# Nanobody replacements against ribosomal protein bL21

Our target was the bacterial large ribosomal subunit protein bL21.

Target sequence: MYAVINFKGHQYKVKEGDKFVVNRLETEEGKNLTVKEVLMTFDEAETDIKVGHPFVEGGKVELKVLSHRLGDKIRVFKMKAKKRYMRNKGHRQNETVVEVVKIG

Starting nanobody, numbered sequentially along the chain: EVQLVESGGGLVQAGESLRLSCAASGSISDYKYMGWYRQPPGKQREGVAAIVILDFIVYAESVKGRFAISKANAKNTVYLQMNSLRPEDTAVYYCKVIIGYDEYWGQGTQVTVSS

Predicted starting complex, target first:
Amino acid sequence: MYAVINFKGHQYKVKEGDKFVVNRLETEEGKNLTVKEVLMTFDEAETDIKVGHPFVEGGKVELKVLSHRLGDKIRVFKMKAKKRYMRNKGHRQNETVVEVVKIG
Amino acid sequence: EVQLVESGGGLVQAGESLRLSCAASGSISDYKYMGWYRQPPGKQREGVAAIVILDFIVYAESVKGRFAISKANAKNTVYLQMNSLRPEDTAVYYCKVIIGYDEYWGQGTQVTVSS
């Protein structure tokens, strides 16, 4: 079974067992959290499709927090109005890895 | 009411390609689901590929990397590009669209892949 969820301002297509990365959460490693903003659910055979109004009634996705980490280094370019030089600045986003434990 | 008409089916040899089209008689700009199903001989209808809300795309495992679904809103049309066709892809292919909460099906187009 798949779901399309809205979580912390982002949308994800997920199925049970999926792991994905989000911005750092307050939830401790090993703890679960429930997402109720479920936009759509459907099975792998696509025979049972539920569409939300805007959210599927009774729809939920249970996530497990697997770890908290710093993400890959990304470049942040700053430009001045009368450009003298481009500044290459490293940045790492605080991240949380979650696992989809259950849909429904 | 929206009517869906599939086209582009036919008889081809294994390894060849076909492109299926599904033309809608009305606007598909507010779709929730646009997808392709197939019914192999003697088997139940199964999902093949879909564009779901927010343009997320889903493929059946058996067609990943070989088939590509796309759409043209200006033409109210959904496409299925089928590459590297195999005899097991032989089926009647159906288009399905969900607009609002109404489900629409096409009549189907036959695809036959000979070895």
């Amino acid at each position: 079974m798949y779901a399309v969820i809205n979580f912390k301002g982002h949308q994800y297509k997920v199925k049970e067992g999926d792991k994905f990365v989000v911005n750092r959460l307050e939830t401790e490693e090993g703890k679960n959290l429930t997402v109720k903003e479920v936009l759509m659910t459907f099975d792998e055979a696509e025979t049972d499709i539920k569409v939300g109004h805007p959210f599927v009634e009774g729809g939920k996705v249970e996530l497990k927090v697997l770890s908290h980490r710093l993400g890959d280094k990304i470049r942040v370019f700053k430009m001045k109005a009368k450009k003298r030089y481009m500044r290459n600045k490293g940045h790492r986003q605080n991240e949380t890895v979650v696992e989809v434990v259950k849909i429904g | 009411e929206v009517q869906l008409v599939e086209s582009g089916g036919g008889l081809v040899q294994a390894g060849e390609s076909l492109r299926l089209s599904c033309a809608a008689s009305g606007s598909i700009s507010d779709y929730k689901y646009m997808g392709w199903y197939r019914q192999p001989p003697g088997k139940q209808r199964e999902g093949v590929a879909a564009i779901v809300i927010l343009d997320f795309i889903v493929y059946a495992e058996s067609v990943k990397g070989r088939f590509a679904i796309s759409k043209a809103n200006a033409k109210n049309t959904v496409y299925l590009q089928m590459n590297s066709l195999r005899p097991e892809d032989t089926a009647v292919y159906y288009c399905k669209v969900i607009i609002g909460y109404d489900e629409y099906w096409g009549q189907g187009t036959q695809v036959t892949v000979s070895s």

Every structure and binding outcome here was computed by a model, not measured.

## I53P

We began in the nanobody's CDR2, where I53 rested against the target's V4, L39 and M40. After I53P, predicted binding was worse than that of the running best, the starting design. The model could not place this mutant reliably. Proline probably reached less of that hydrophobic patch, and may have strained the loop.

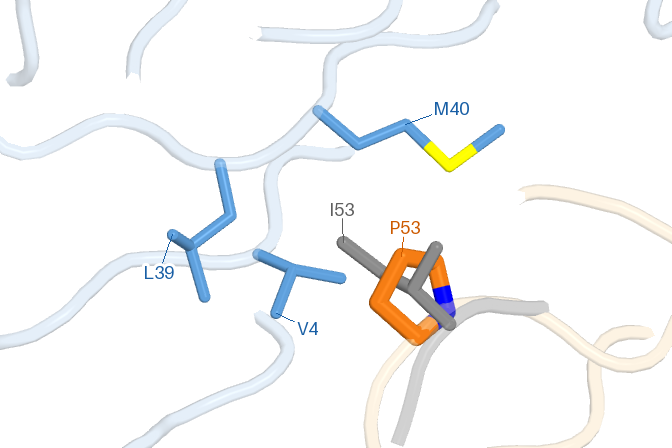
I53P beside target V4, L39 and M40, with the old side chain gray, the new one orange and the target's residues blue. Throughout, dashed lines are the polar contacts of just the one model drawn; the text counts only contacts that most of the models share.

## Y33H + I53L

This mutant paired another replacement of I53 with one in CDR1, where Y33 touched target M40, E46 and I49 and hydrogen-bonded to E46. The model forecast a large loss in affinity, and gave no dependable pose. A smaller ring or a differently branched side chain could each have loosened the packing.

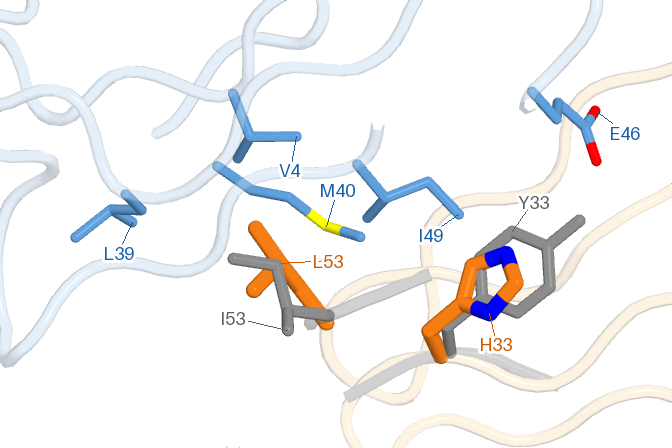
Y33H + I53L laid onto the earlier design's pose, with target V4, L39, M40, E46 and I49.

## K32L + Y101R

CDR1's K32 touched target V51. CDR3's Y101 lay against target V51 and H53, hydrogen-bonding to H53 and the G52 backbone. The prediction for the pair was a setback. The pose was uncertain, and with two neighbors of V51 changed, we could not yet tell which mattered.

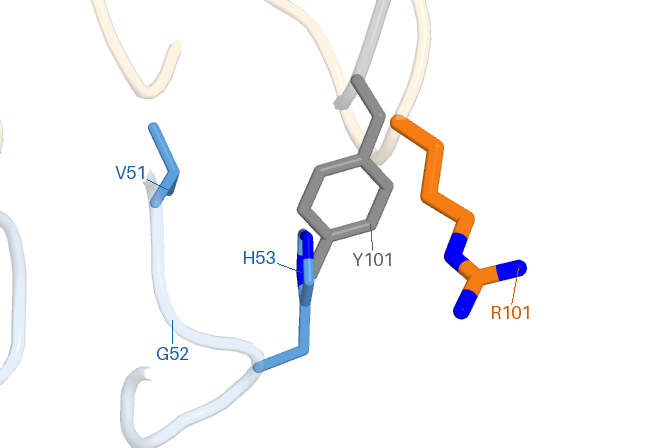
Y101R with target V51, G52 and H53.

## F56W + Y101F

Here Y101 changed along with CDR2's F56, which nestled among target V4, Q11, Y12 and K13. Modelled binding was worse than that of the running best. No clear pose emerged. Both replacements were aromatic, but tryptophan added bulk and phenylalanine lacked the hydroxyl, and either might have contributed.

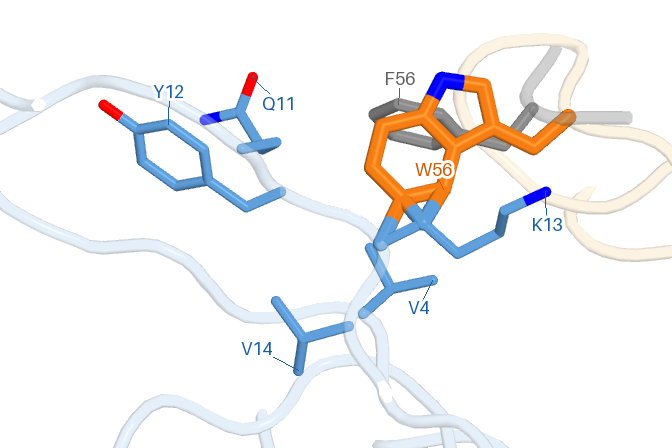
F56W with target V4, Q11, Y12, K13 and V14.

## Y101R

Now we had arginine alone replacing the tyrosine beside target V51, G52 and H53. Predicted affinity was about level with the running best, so the replacement was not kept. R101 touched only H53, without the hydrogen bonds, suggesting that those were dispensable. It also pointed to K32L, alone or in combination, as the earlier pair's problem.

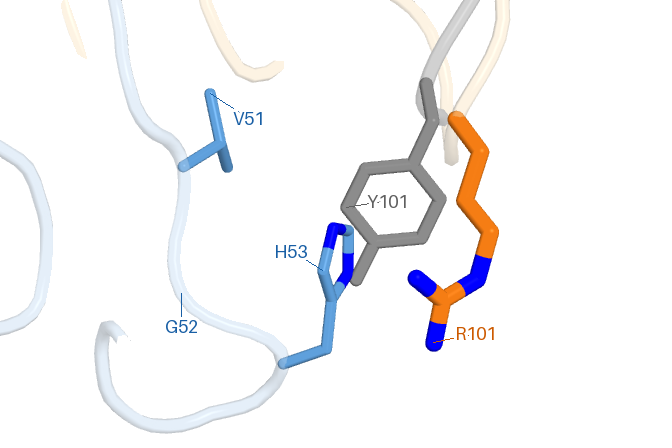
Y101R with target V51, G52 and H53.

## F56M + K96R

Next, F56, the ring against target V4 and Q11 through K13, changed together with CDR3's K96, which only grazed target E46 and I49. The computed result was a setback, with no trustworthy pose. Flexible methionine may have been a poor substitute for a flat ring, though we could not exclude K96R.

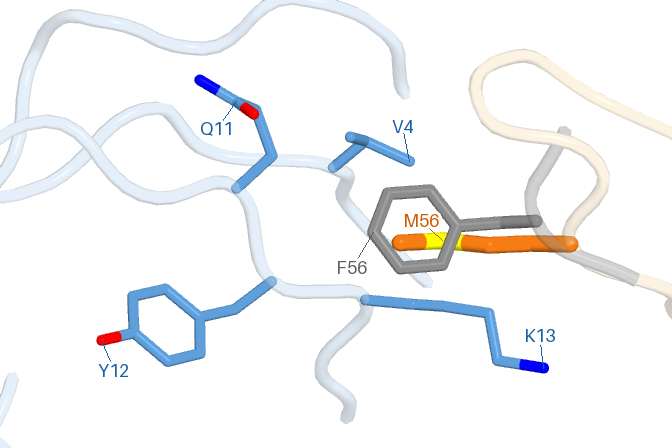
F56M with target V4, Q11, Y12 and K13.

## I53M + I57W

Both sites were in CDR2: I53 sat on the target's hydrophobic patch, and I57 made a backbone hydrogen bond to target K13. Binding was predicted to be worse than that of the running best. The mutant's placement was unclear. Both replacements removed beta-branched residues, which might have helped shape the loop.

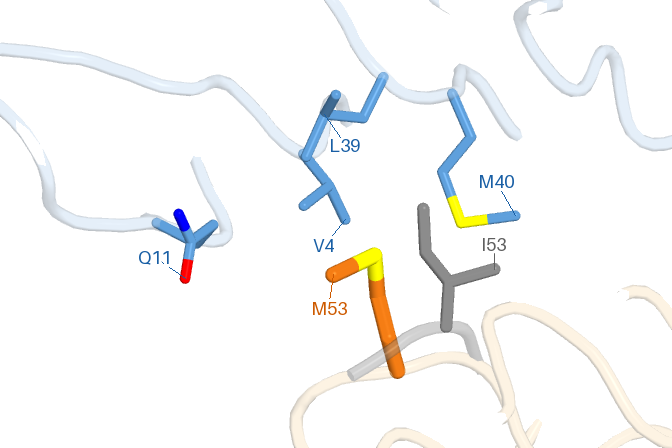
I53M with target V4, Q11, L39 and M40.

## F56R

This time F56 changed alone, at its seat among target V4, Q11, Y12 and K13. The expected loss in affinity was large, and the model settled on no pose. Arginine would have put a positive charge near K13 and hydrophobic V4, plausibly a poor trade for the ring.

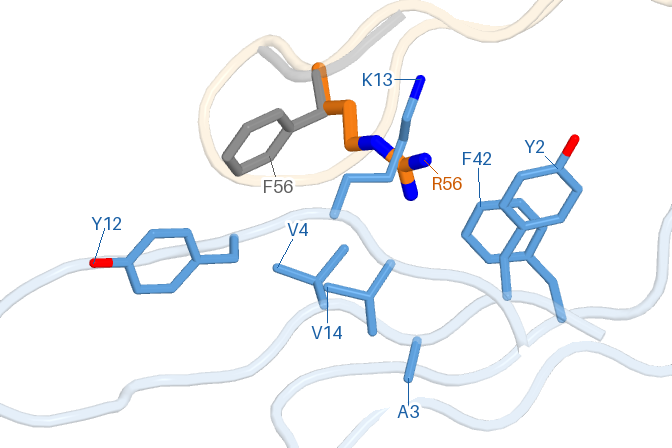
F56R laid onto the earlier design's pose, with target residues including V4, Y12, K13 and F42.

## F56T

Threonine then replaced the same ring, facing the same target strands. The prediction was a setback, milder than with arginine. Again we had no reliable pose, but threonine was probably too small to cover the surface that phenylalanine had.

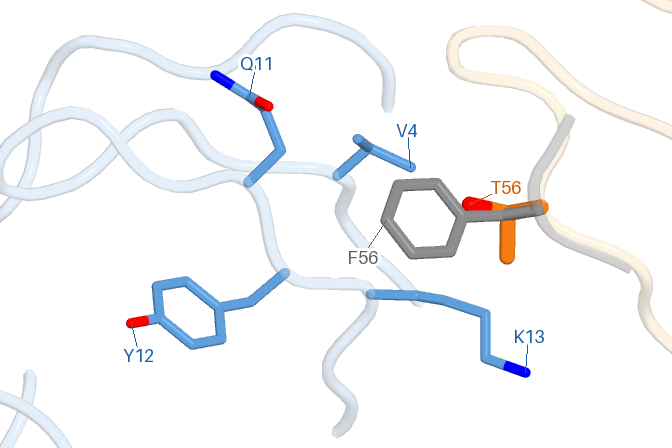
F56T laid onto the earlier design's pose, with target V4, Q11, Y12 and K13.

## V58M + Y101N

CDR2's V58 leaned on target F42, while Y101 met the target around H53. Computed binding was worse than that of the running best, and the pose was unresolved. Methionine may have crowded F42, or asparagine may have been too short to reach H53.

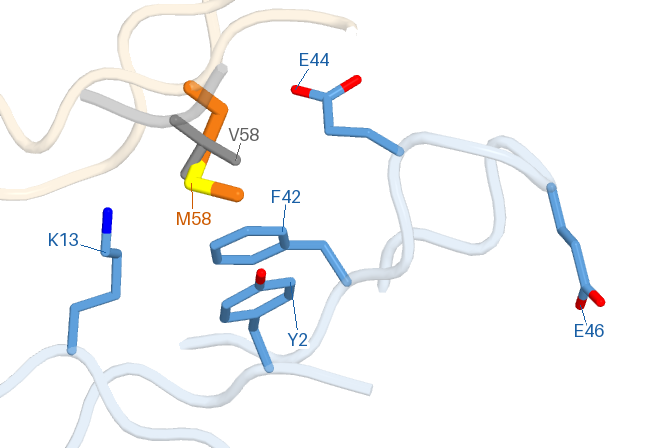
V58M with target Y2, K13, F42, E44 and E46.

## Y33T

We returned to Y33, which spanned target M40, E46 and I49. With threonine there, the model predicted a large loss in affinity. It offered no convincing pose, but this replacement stood alone, so the position seemed to need a large side chain.

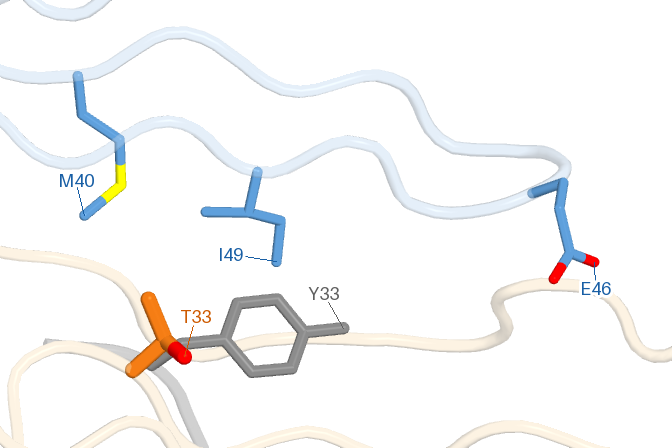
Y33T with target M40, E46 and I49.

## Y101H

Histidine replaced the tyrosine that contacted target V51, G52 and H53. The modelled change was neutral, and the starting design remained the running best. Like arginine, H101 kept only the packing against H53, which was apparently enough here.

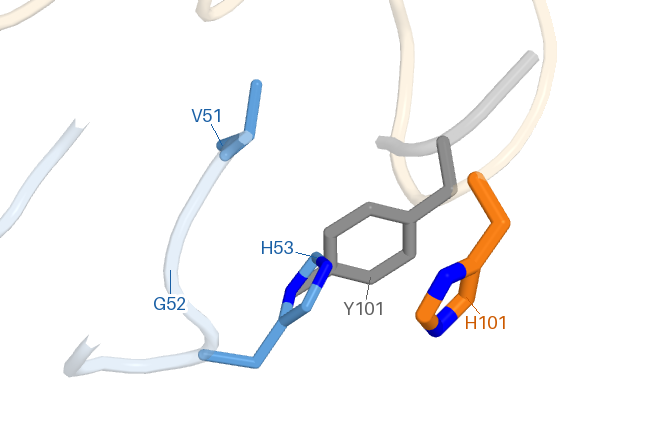
Y101H with target V51, G52 and H53.

## L54Y

In CDR2, L54 touched only target Q11. After L54Y, predicted binding was better than that of the running best, and we carried the replacement forward. Y54 kept Q11 and also reached target L39. The longer aromatic side chain probably covered more of the hydrophobic patch beside the nanobody's I53.

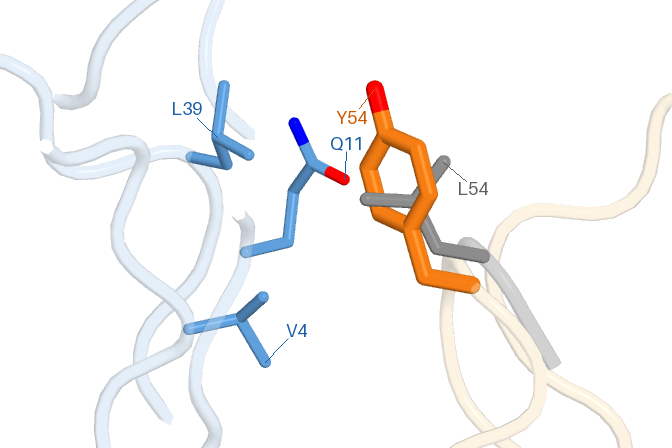
L54Y with target V4, Q11 and L39.

## Y33W

On that background, tryptophan replaced Y33, which had packed against target M40, E46 and I49 and hydrogen-bonded to E46. The model predicted a gain in affinity, making this the running best. W33 retained that packing and added target F42, although the hydrogen bond disappeared and the nanobody's V52 lost touch with M40. Given the threonine and histidine mutants, broad hydrophobic coverage seemed to matter more than that bond.

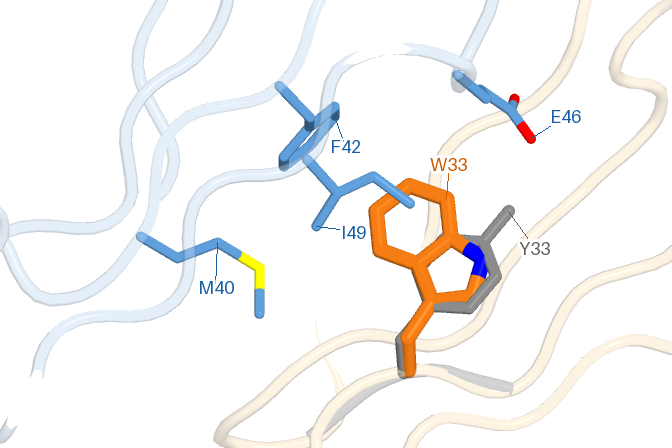
Y33W with target M40, F42, E46 and I49.

## Y54F + F56W

Y54 now lay against target Q11 and L39, and F56 against V4, Q11, Y12 and K13. The prediction for this pair was a major setback. Both new rings kept those partners, and F54 even added target V4. Elsewhere, however, the nanobody's W33 lost M40, I53 lost L39, and I57 lost its backbone bond to K13. Tryptophan's bulk may have displaced the loop, but we could not separate that from losing the Y54 hydroxyl.

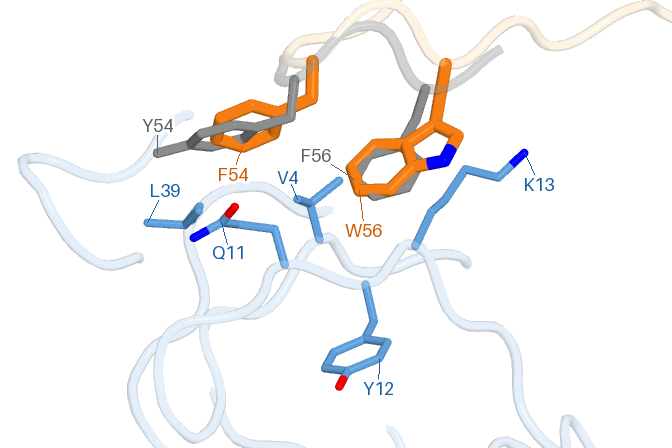
Y54F + F56W with target V4, Q11, Y12, K13 and L39.

## V52I + Y59N

In the running best, still L54Y + Y33W, CDR2's V52 touched target F42, and Y59 had no consistent target contact. With both replaced, predicted binding was better, and we kept the pair. I52 held F42 and regained M40, while N59 merely brushed target E46. The nanobody's framework G47 also gained a backbone-to-backbone hydrogen bond with target A45. Isoleucine may have filled a gap, but neither replacement was tested alone.

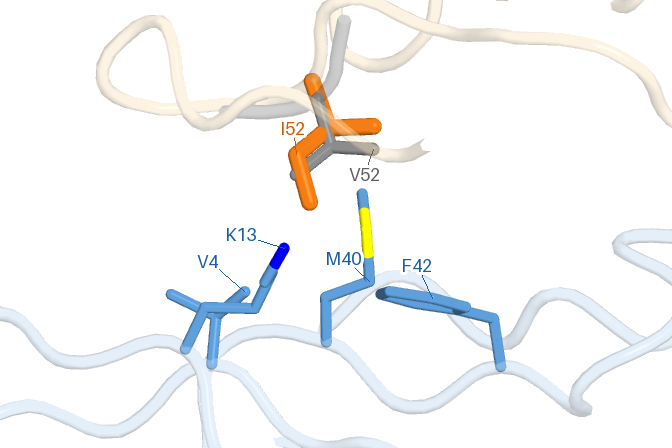
V52I with target V4, K13, M40 and F42.

## Y33W + V52I + L54Y + Y59N

That left us with the best design overall, predicted to bind far better than the start, with a confidently modelled interface.

Final sequence: EVQLVESGGGLVQAGESLRLSCAASGSISDYKWMGWYRQPPGKQREGVAAIIIYDFIVNAESVKGRFAISKANAKNTVYLQMNSLRPEDTAVYYCKVIIGYDEYWGQGTQVTVSS

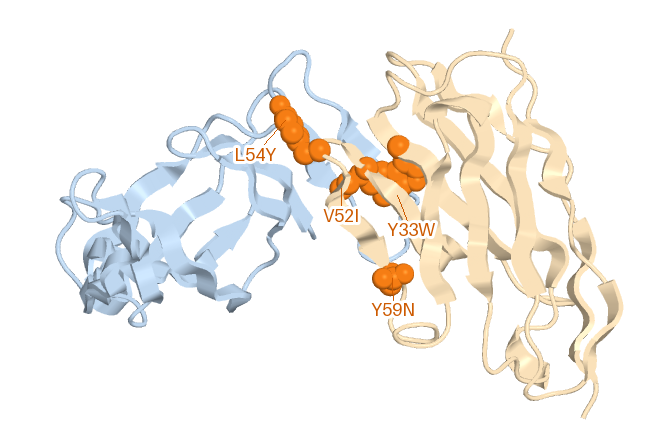
The final complex, with the target pale blue, the nanobody pale orange and the side chains that differ from the start as orange spheres.

So what did this target want? The predictions favored close hydrophobic coverage of its strand residues V4, L39, M40, F42 and I49. On the nanobody, that meant a large aromatic at 33, best as tryptophan, tyrosine at 54 and phenylalanine at 56. Branched aliphatic residues at 52, 53, 58 and 98 completed the surface, although 98 was never varied.

Hydrogen bonds bordered that core, from the nanobody's I57 to target K13, Y37 to E46, G47 to A45 and Y101 to H53. Position 101 tolerated arginine or histidine, both still touching H53, while neighboring target V51 seemed best left with the nanobody's K32.

The predictions argued against shrinking the nanobody's residue 33, putting proline at 53, or placing a small or positively charged side chain at 56. Every mutant that altered I53 or F56 fared worse, though many carried a second replacement. Added bulk was favored where it reached more hydrophobic surface and left most of the surrounding interface intact.